# Side-chain changes in a minibinder against an ABM domain-containing protein

The binder covered a surface of its target, an ABM domain-containing protein, made up of helical segments, a proline-rich loop and a strand bearing nonpolar side chains.

Target sequence: MGTQILTEVAARVDAQREEELLVGFHRLLQGPVPDGLVRTELLRGADGEWRIQTLWASREALDAMRALPEPPAAPSLFRSVGAEPHLAILEVAGQYADPVP

Starting sequence of the 91-residue minibinder: SEEEELEREARREIRRLLRRAYRLLRRAQELYGPDDEEAQRIIRRVQERLAYAELQLRDLSDLRELRNTVGQVRRIIAALRRLIAAYEAAQ

The two are predicted to dock like this:
Amino acid sequence: MGTQILTEVAARVDAQREEELLVGFHRLLQGPVPDGLVRTELLRGADGEWRIQTLWASREALDAMRALPEPPAAPSLFRSVGAEPHLAILEVAGQYADPVP
Amino acid sequence: SEEEELEREARREIRRLLRRAYRLLRRAQELYGPDDEEAQRIIRRVQERLAYAELQLRDLSDLRELRNTVGQVRRIIAALRRLIAAYEAAQ
Repeated sequence: MGTQILTEVAARVDAQREEELLVGFHRLLQGPVPDGLVRTELLRGADGEWRIQTLWASREALDAMRALPEPPAAPSLFRSVGAEPHLAILEVAGQYADPVP
Repeated sequence: SEEEELEREARREIRRLLRRAYRLLRRAQELYGPDDEEAQRIIRRVQERLAYAELQLRDLSDLRELRNTVGQVRRIIAALRRLIAAYEAAQ
């Protein structure tokens, strides 16, 4: 039980492959979700940049996913559409969320 | 610094393990034919995990992440050794 962790996978995606990326991401959301995944988002940036950000409940949850024999889904998705992913792992040092019942 | 030296040591270890993993992968690919669907599935999974380890080595810098990567590649090597041993046992 520790600080929540954000993993970020970023890549430039050719315009011709963006629909494949969107379809692939939606397909991943329909499958099994690793324990401790709090949320994940596919984000469109400028100039063909895309990011998948995933919030993990703890370092332990992230490390358990990284120990599985299956490859991590987000980097694999980008590679499947011909993009070269770049990784970052960040600790959440502060946050706000609207408290909704 | 001590942490920088440990990071360099972890990177050297990752590179050494990756070289071993690629040798074992080539061996597994030589042993198993394209018609062995289960073996080919395992080989593809290993290739993707090795690609991920390479990304981690390139993009992540702190000692914790590097040590985690060492463990990941060691598990890949173990999987490849099991795959090769299964082939040899069946001969």

Binder helix 2 ran along the target's P69–P72 loop and reached the strand at H86 and L87. The binder's following loop lay against that strand, while helix 3 faced target R59, D63, R66 and A67. All structures and outcomes here came from a structure prediction model, not from measurement, and real binding may differ. Each candidate was made from, and compared with, the best design so far, called the reference.

## Candidate 1: R45H

The predicted effect of R45H on binding, judged against the starting design, was neutral. In binder helix 2, the arginine had rested against target P69 and E70. The shorter histidine met P71 instead, and binder E48 gained a hydrogen bond to target S76. The exchange appeared roughly even, and the reference was retained.

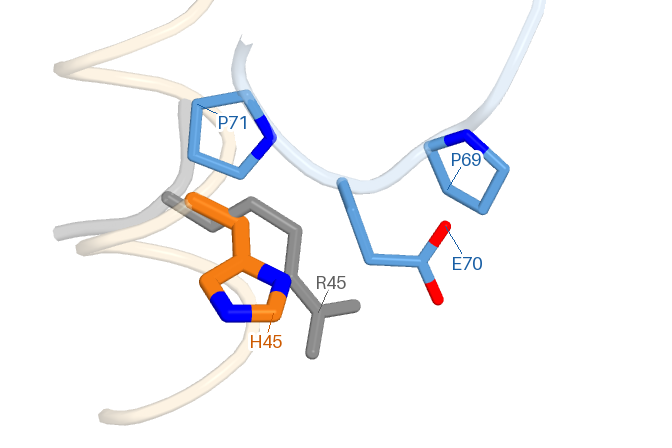
R45H beside target P69, E70 and P71, with the old side chain in gray, the new one in orange and target residues in blue. Here and below, any dashes link polar atoms that lie close in one sampled model; the description keeps to bonds found in a majority of the models.

## Candidate 2: R64E and Q72F

Relative to the reference, the R64E and Q72F pair was predicted to bind far worse. In binder helix 3, R64 had formed a salt bridge with target E91 and lain against target R59 despite their like charges, whereas Q72 only grazed target R66. The candidate could not be placed reliably. Repulsion between the new glutamate and target E91 was a plausible cause, but the two changes were not separated.

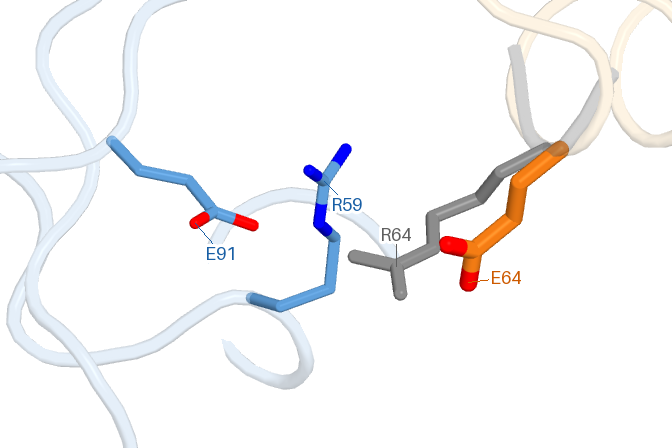
R64E with target R59 and E91.

## Candidate 3: L60N

L60N made predicted binding much weaker. The leucine, in the loop between binder helices 2 and 3, had nestled against target L87, A88 and I89. No dependable binding arrangement emerged with asparagine, whose polar amide probably suited this nonpolar stretch of strand poorly.

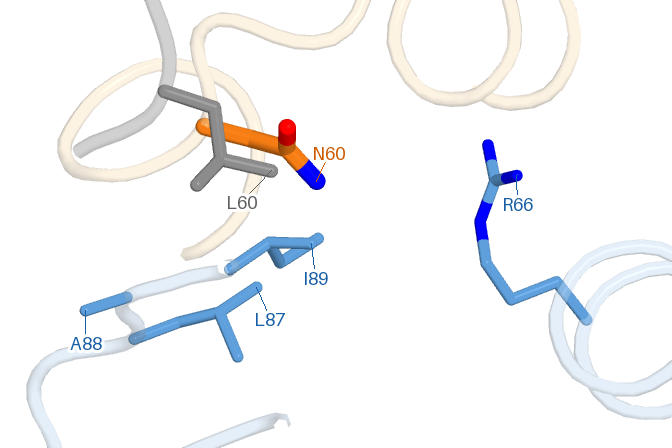
L60N with target R66, L87, A88 and I89.

## Candidate 4: E65D

The modelled interaction of the E65D candidate kept about the strength of the reference. The glutamate in binder helix 3 had formed salt bridges with target R59 and R66 and touched I89. Aspartate preserved the bridges, but left I89 and sat near the like-charged target D63, while binder L60 lost contact with target A88. Keeping the charge pairing seemed sufficient, though the change was not adopted.

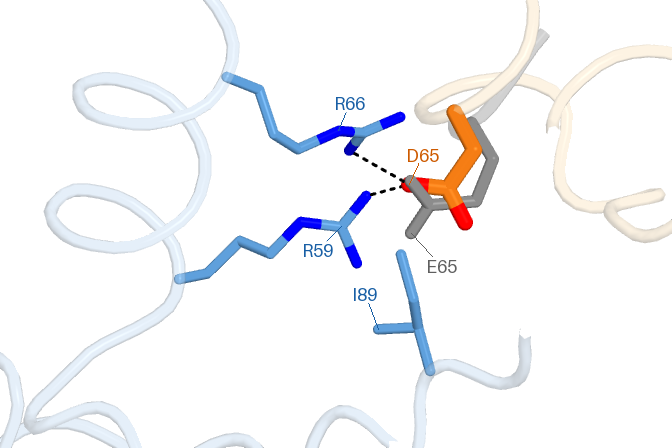
E65D with target R59, R66 and I89.

## Candidate 5: R45H and Y87G

With R45H and Y87G together, predicted affinity for the target was higher than that of the reference. Binder position 45 shifted from target P69 and E70 to E70 and P71, and binder R49 gained contact with target R66. Position 87, in binder helix 3, had no consistent target contact as either tyrosine or glycine. Because R45H alone had been neutral, the gain pointed to Y87G or to the combination, although the contacts did not explain how. This candidate became the reference.

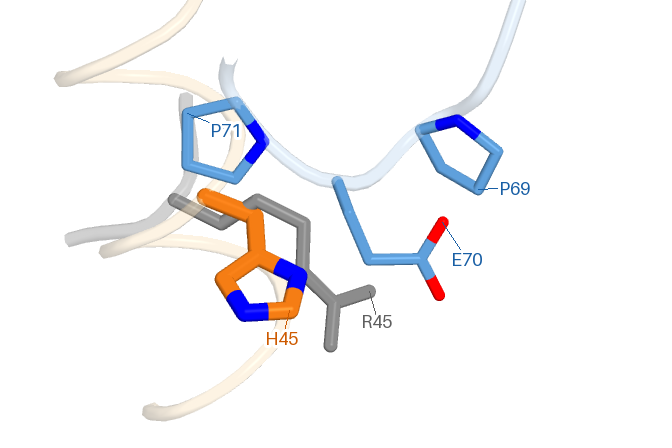
R45H with target P69, E70 and P71.

## Candidate 6: L55Y and D59E

The computed effect of L55Y with D59E was a large reduction in binding. Near the end of binder helix 2, L55 had packed against target P85 and L87, while D59 contacted target H86 and hydrogen-bonded to the L87 backbone. The candidate's position on the target was uncertain. Both replacements were larger, so either might have disturbed a close fit along the strand.

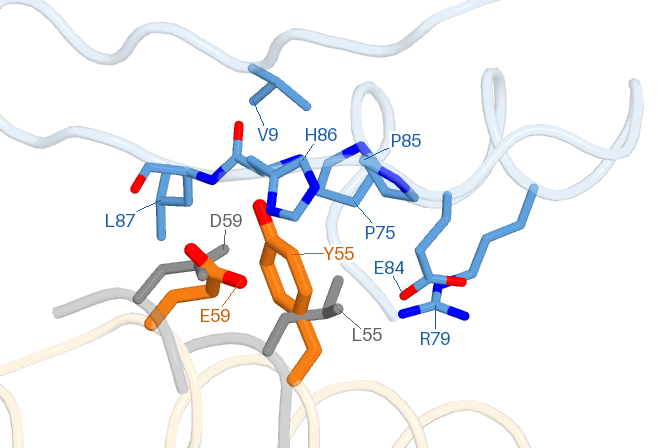
L55Y and D59E with target residues including P75, P85, H86 and L87.

## Candidate 7: N68D

Relative to the reference, N68D was expected to bind far worse. The asparagine in binder helix 3 had hydrogen-bonded to target D63 and leaned on R66. Aspartate gained a salt bridge with target R59, but lost those contacts and put a negative charge beside D63. Replacing a hydrogen-bond donor with a repelling carboxylate apparently cost more than the new bridge returned.

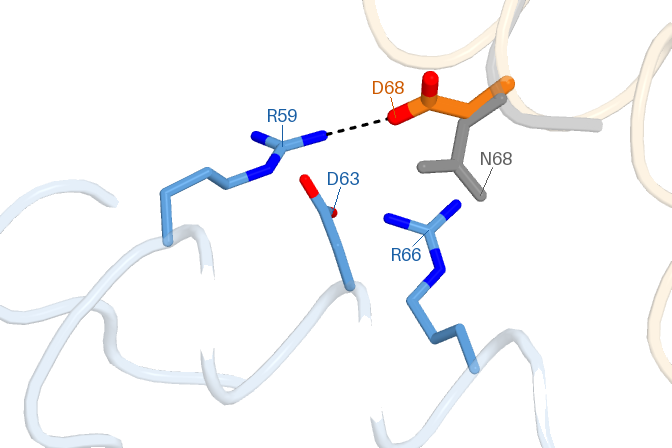
N68D with target R59, D63 and R66.

## Candidate 8: E65Q and R75A

Together, E65Q and R75A made computed binding much weaker. In binder helix 3, E65 had paired with target R59 and R66, and R75 had lain against target A67. No trustworthy complex was obtained. Glutamine lacked the charge for salt bridges and alanine lacked the reach of arginine, so both changes may have contributed.

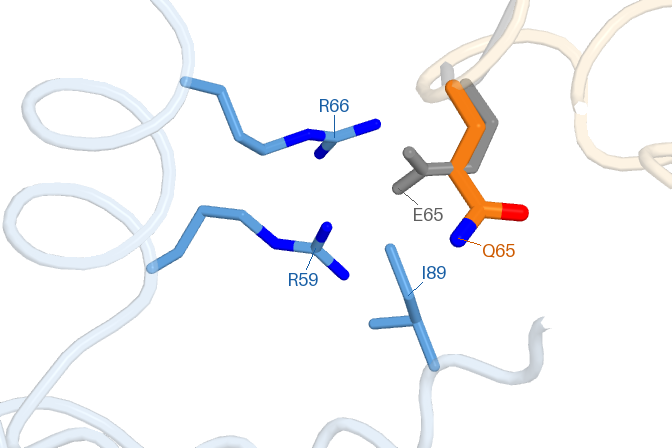
E65Q, overlaid on the reference pose, with target R59, R66 and I89.

## Candidate 9: L55F

The predicted interaction of the L55F candidate lost a great deal of strength against the reference. Leucine had fitted against target P85 and L87, but phenylalanine left the binder without a reliable placement. A rigid aromatic ring was probably too bulky for this site, which suggested that the earlier tyrosine had also fitted poorly.

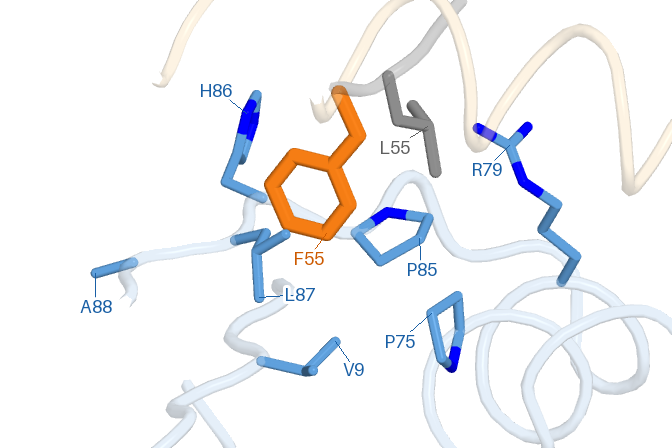
L55F with target residues including V9, P75, P85 and L87.

## Candidate 10: L60T

The expected affinity of the L60T candidate was far lower than that of the reference. Where leucine had covered target L87, A88 and I89, threonine only brushed L87 and I89. Elsewhere, binder R49 lost its packing against target R66, binder Q56 its hydrogen bond to that arginine, and binder R58 its packing against target H86. As with asparagine, a polar side chain seemed unable to anchor the loop to the strand.

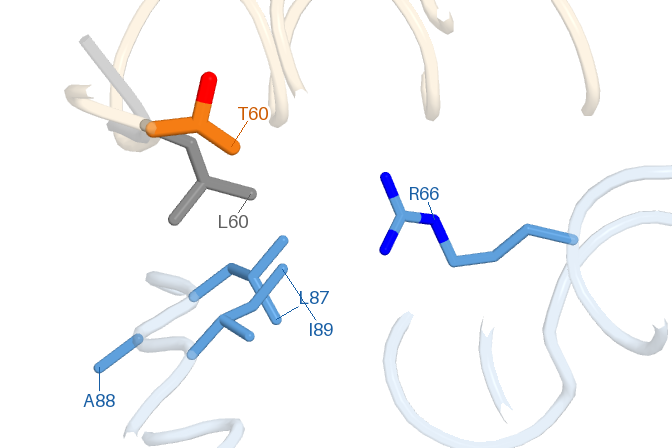
L60T with target R66, L87, A88 and I89.

## Candidate 11: L55M

The predicted effect of L55M on binding, judged against the reference, was an improvement. Methionine kept leucine's contacts with target P85 and L87 and also reached P75 and H86. Binder A51 gained contact with target R79 and binder Y52 with target R66, although binder L60 no longer touched target A88. The flexible, unbranched side chain presumably filled a space that could not accept an aromatic ring. L55M joined R45H and Y87G in the new reference.

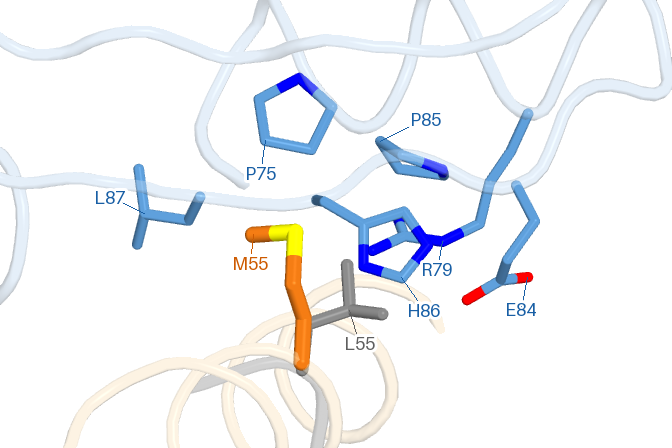
L55M with target residues including P75, P85, H86 and L87.

## Candidate 12: R64K

Relative to the new reference, R64K was predicted to bind worse. Lysine lost the arginine's salt bridge with target E91 and its packing against target R59, yet remained close to the positive charge of R59. Charge alone therefore seemed insufficient, and arginine's longer reach and flat guanidinium group probably mattered.

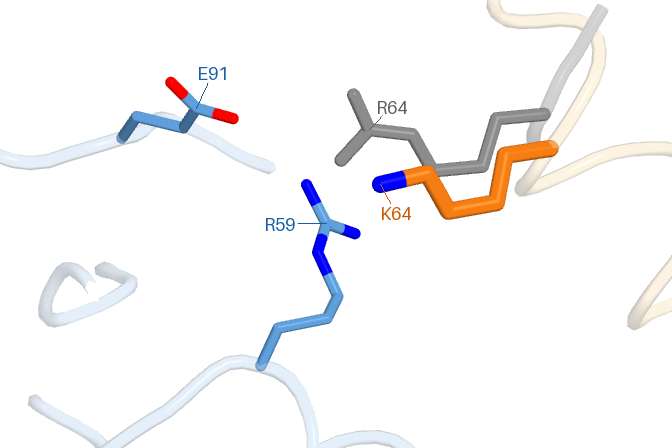
R64K with target R59 and E91.

## Candidate 13: R75E

R75E made modelled binding weaker. The arginine in binder helix 3 had rested on target A67, whereas glutamate made no lasting contact with the target. The shorter side chain may have failed to span the gap, although an effect of the reversed charge could not be excluded.

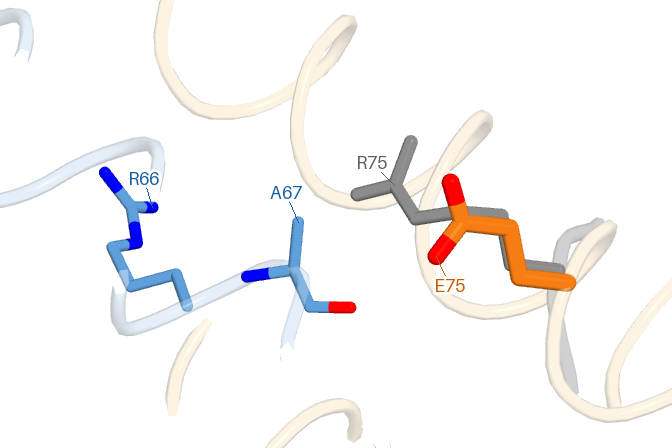
R75E with target R66 and A67.

## Candidate 14: D59Q

The computed interaction of the D59Q candidate lost much of the reference's strength. Binder D59 had sat against target H86, hydrogen-bonding to it and to the backbone of L87. With glutamine, the binding geometry was unresolved. A longer, neutral side chain probably could not reproduce the bonds that the short aspartate made to the strand.

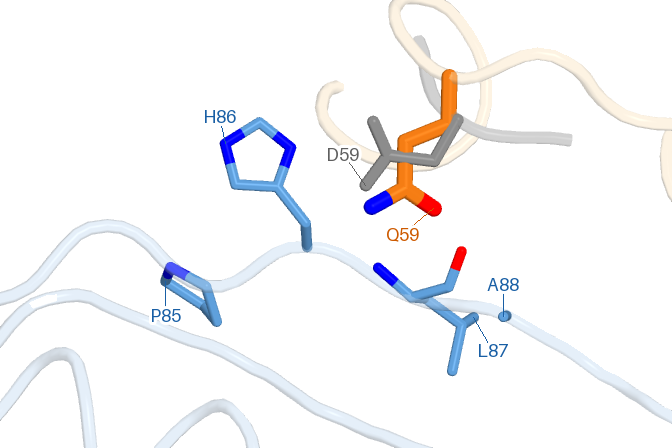
D59Q, overlaid on the reference pose, with target P85, H86, L87 and A88.

## Candidate 15: M55S and D59Q

With M55S and D59Q combined, predicted affinity was far lower than that of the reference. The changes removed the methionine that had touched target P75, P85, H86 and L87, along with the aspartate bonded to the strand, and no convincing complex resulted. Small, polar serine was unlikely to replace that packing, but D59Q alone had already produced a large loss, so the cost of M55S remained unknown.

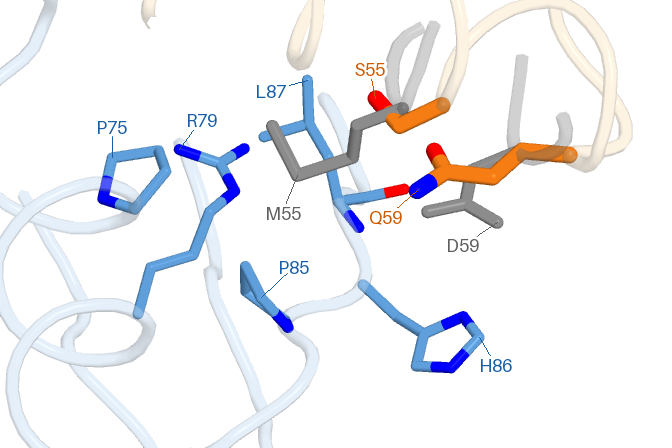
M55S and D59Q, overlaid on the reference pose, with target P75, R79, P85, H86 and L87.

## Candidate 16: R49L and R64N

The expected effect of R49L with R64N was a large reduction in binding. In binder helix 2, R49 had hydrogen-bonded to the backbone of target L68 and lain along P69, E70 and P71, while binder R64 paired with target E91. The model could not position this candidate with confidence. Leucine's side chain could not donate that hydrogen bond, nor could asparagine form the salt bridge, and either loss might have been responsible.

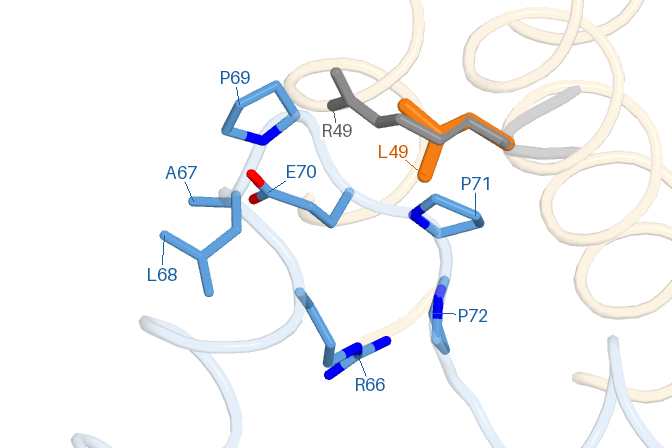
R49L, overlaid on the reference pose, with target residues R66 through P72.

## Final design

The best design overall was candidate 11, which carried R45H, L55M and Y87G. Its interface was modelled with confidence, and it was predicted to bind far better than the starting design.

Final sequence: SEEEELEREARREIRRLLRRAYRLLRRAQELYGPDDEEAQRIIRHVQERLAYAEMQLRDLSDLRELRNTVGQVRRIIAALRRLIAAGEAAQ

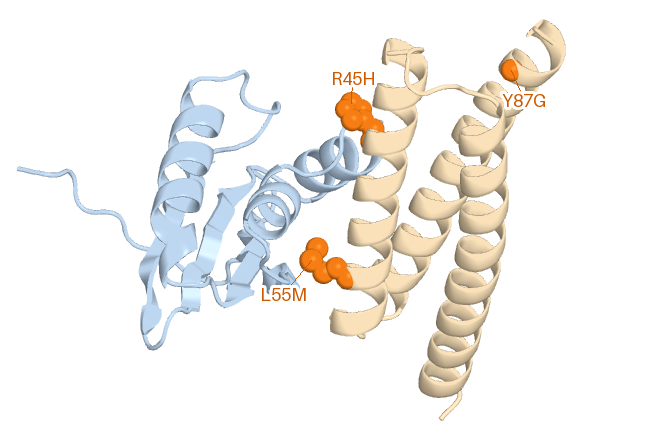
The whole final complex, with the target in pale blue, the binder in pale orange and the side chains that differ from the start as orange spheres.

## What the predictions favored

Along the target's strand, the predictions favored a flexible nonpolar methionine at binder position 55, a short hydrogen-bonding aspartate at 59 and a hydrophobic leucine at 60. Binder Y52, Q56 and R58 made further contacts nearby but were never varied.

In binder helix 3, the preferred side chains were arginine at 64 to reach target E91, either acidic residue at 65 for target R59 and R66, asparagine at 68 beside target D63, and arginine at 75 against target A67. At the target's proline-rich loop, binder R49 supplied packing and a hydrogen bond to the backbone, though its contribution was not isolated. Binder position 45 accepted arginine or histidine, and the benefit of glycine at 87, which lay outside the interface, was tested only alongside that histidine.

The predictions argued against aromatic bulk at binder position 55, longer side chains at 59, polar residues at 60, negative charge at 68 or 75, and replacing R64, even with lysine.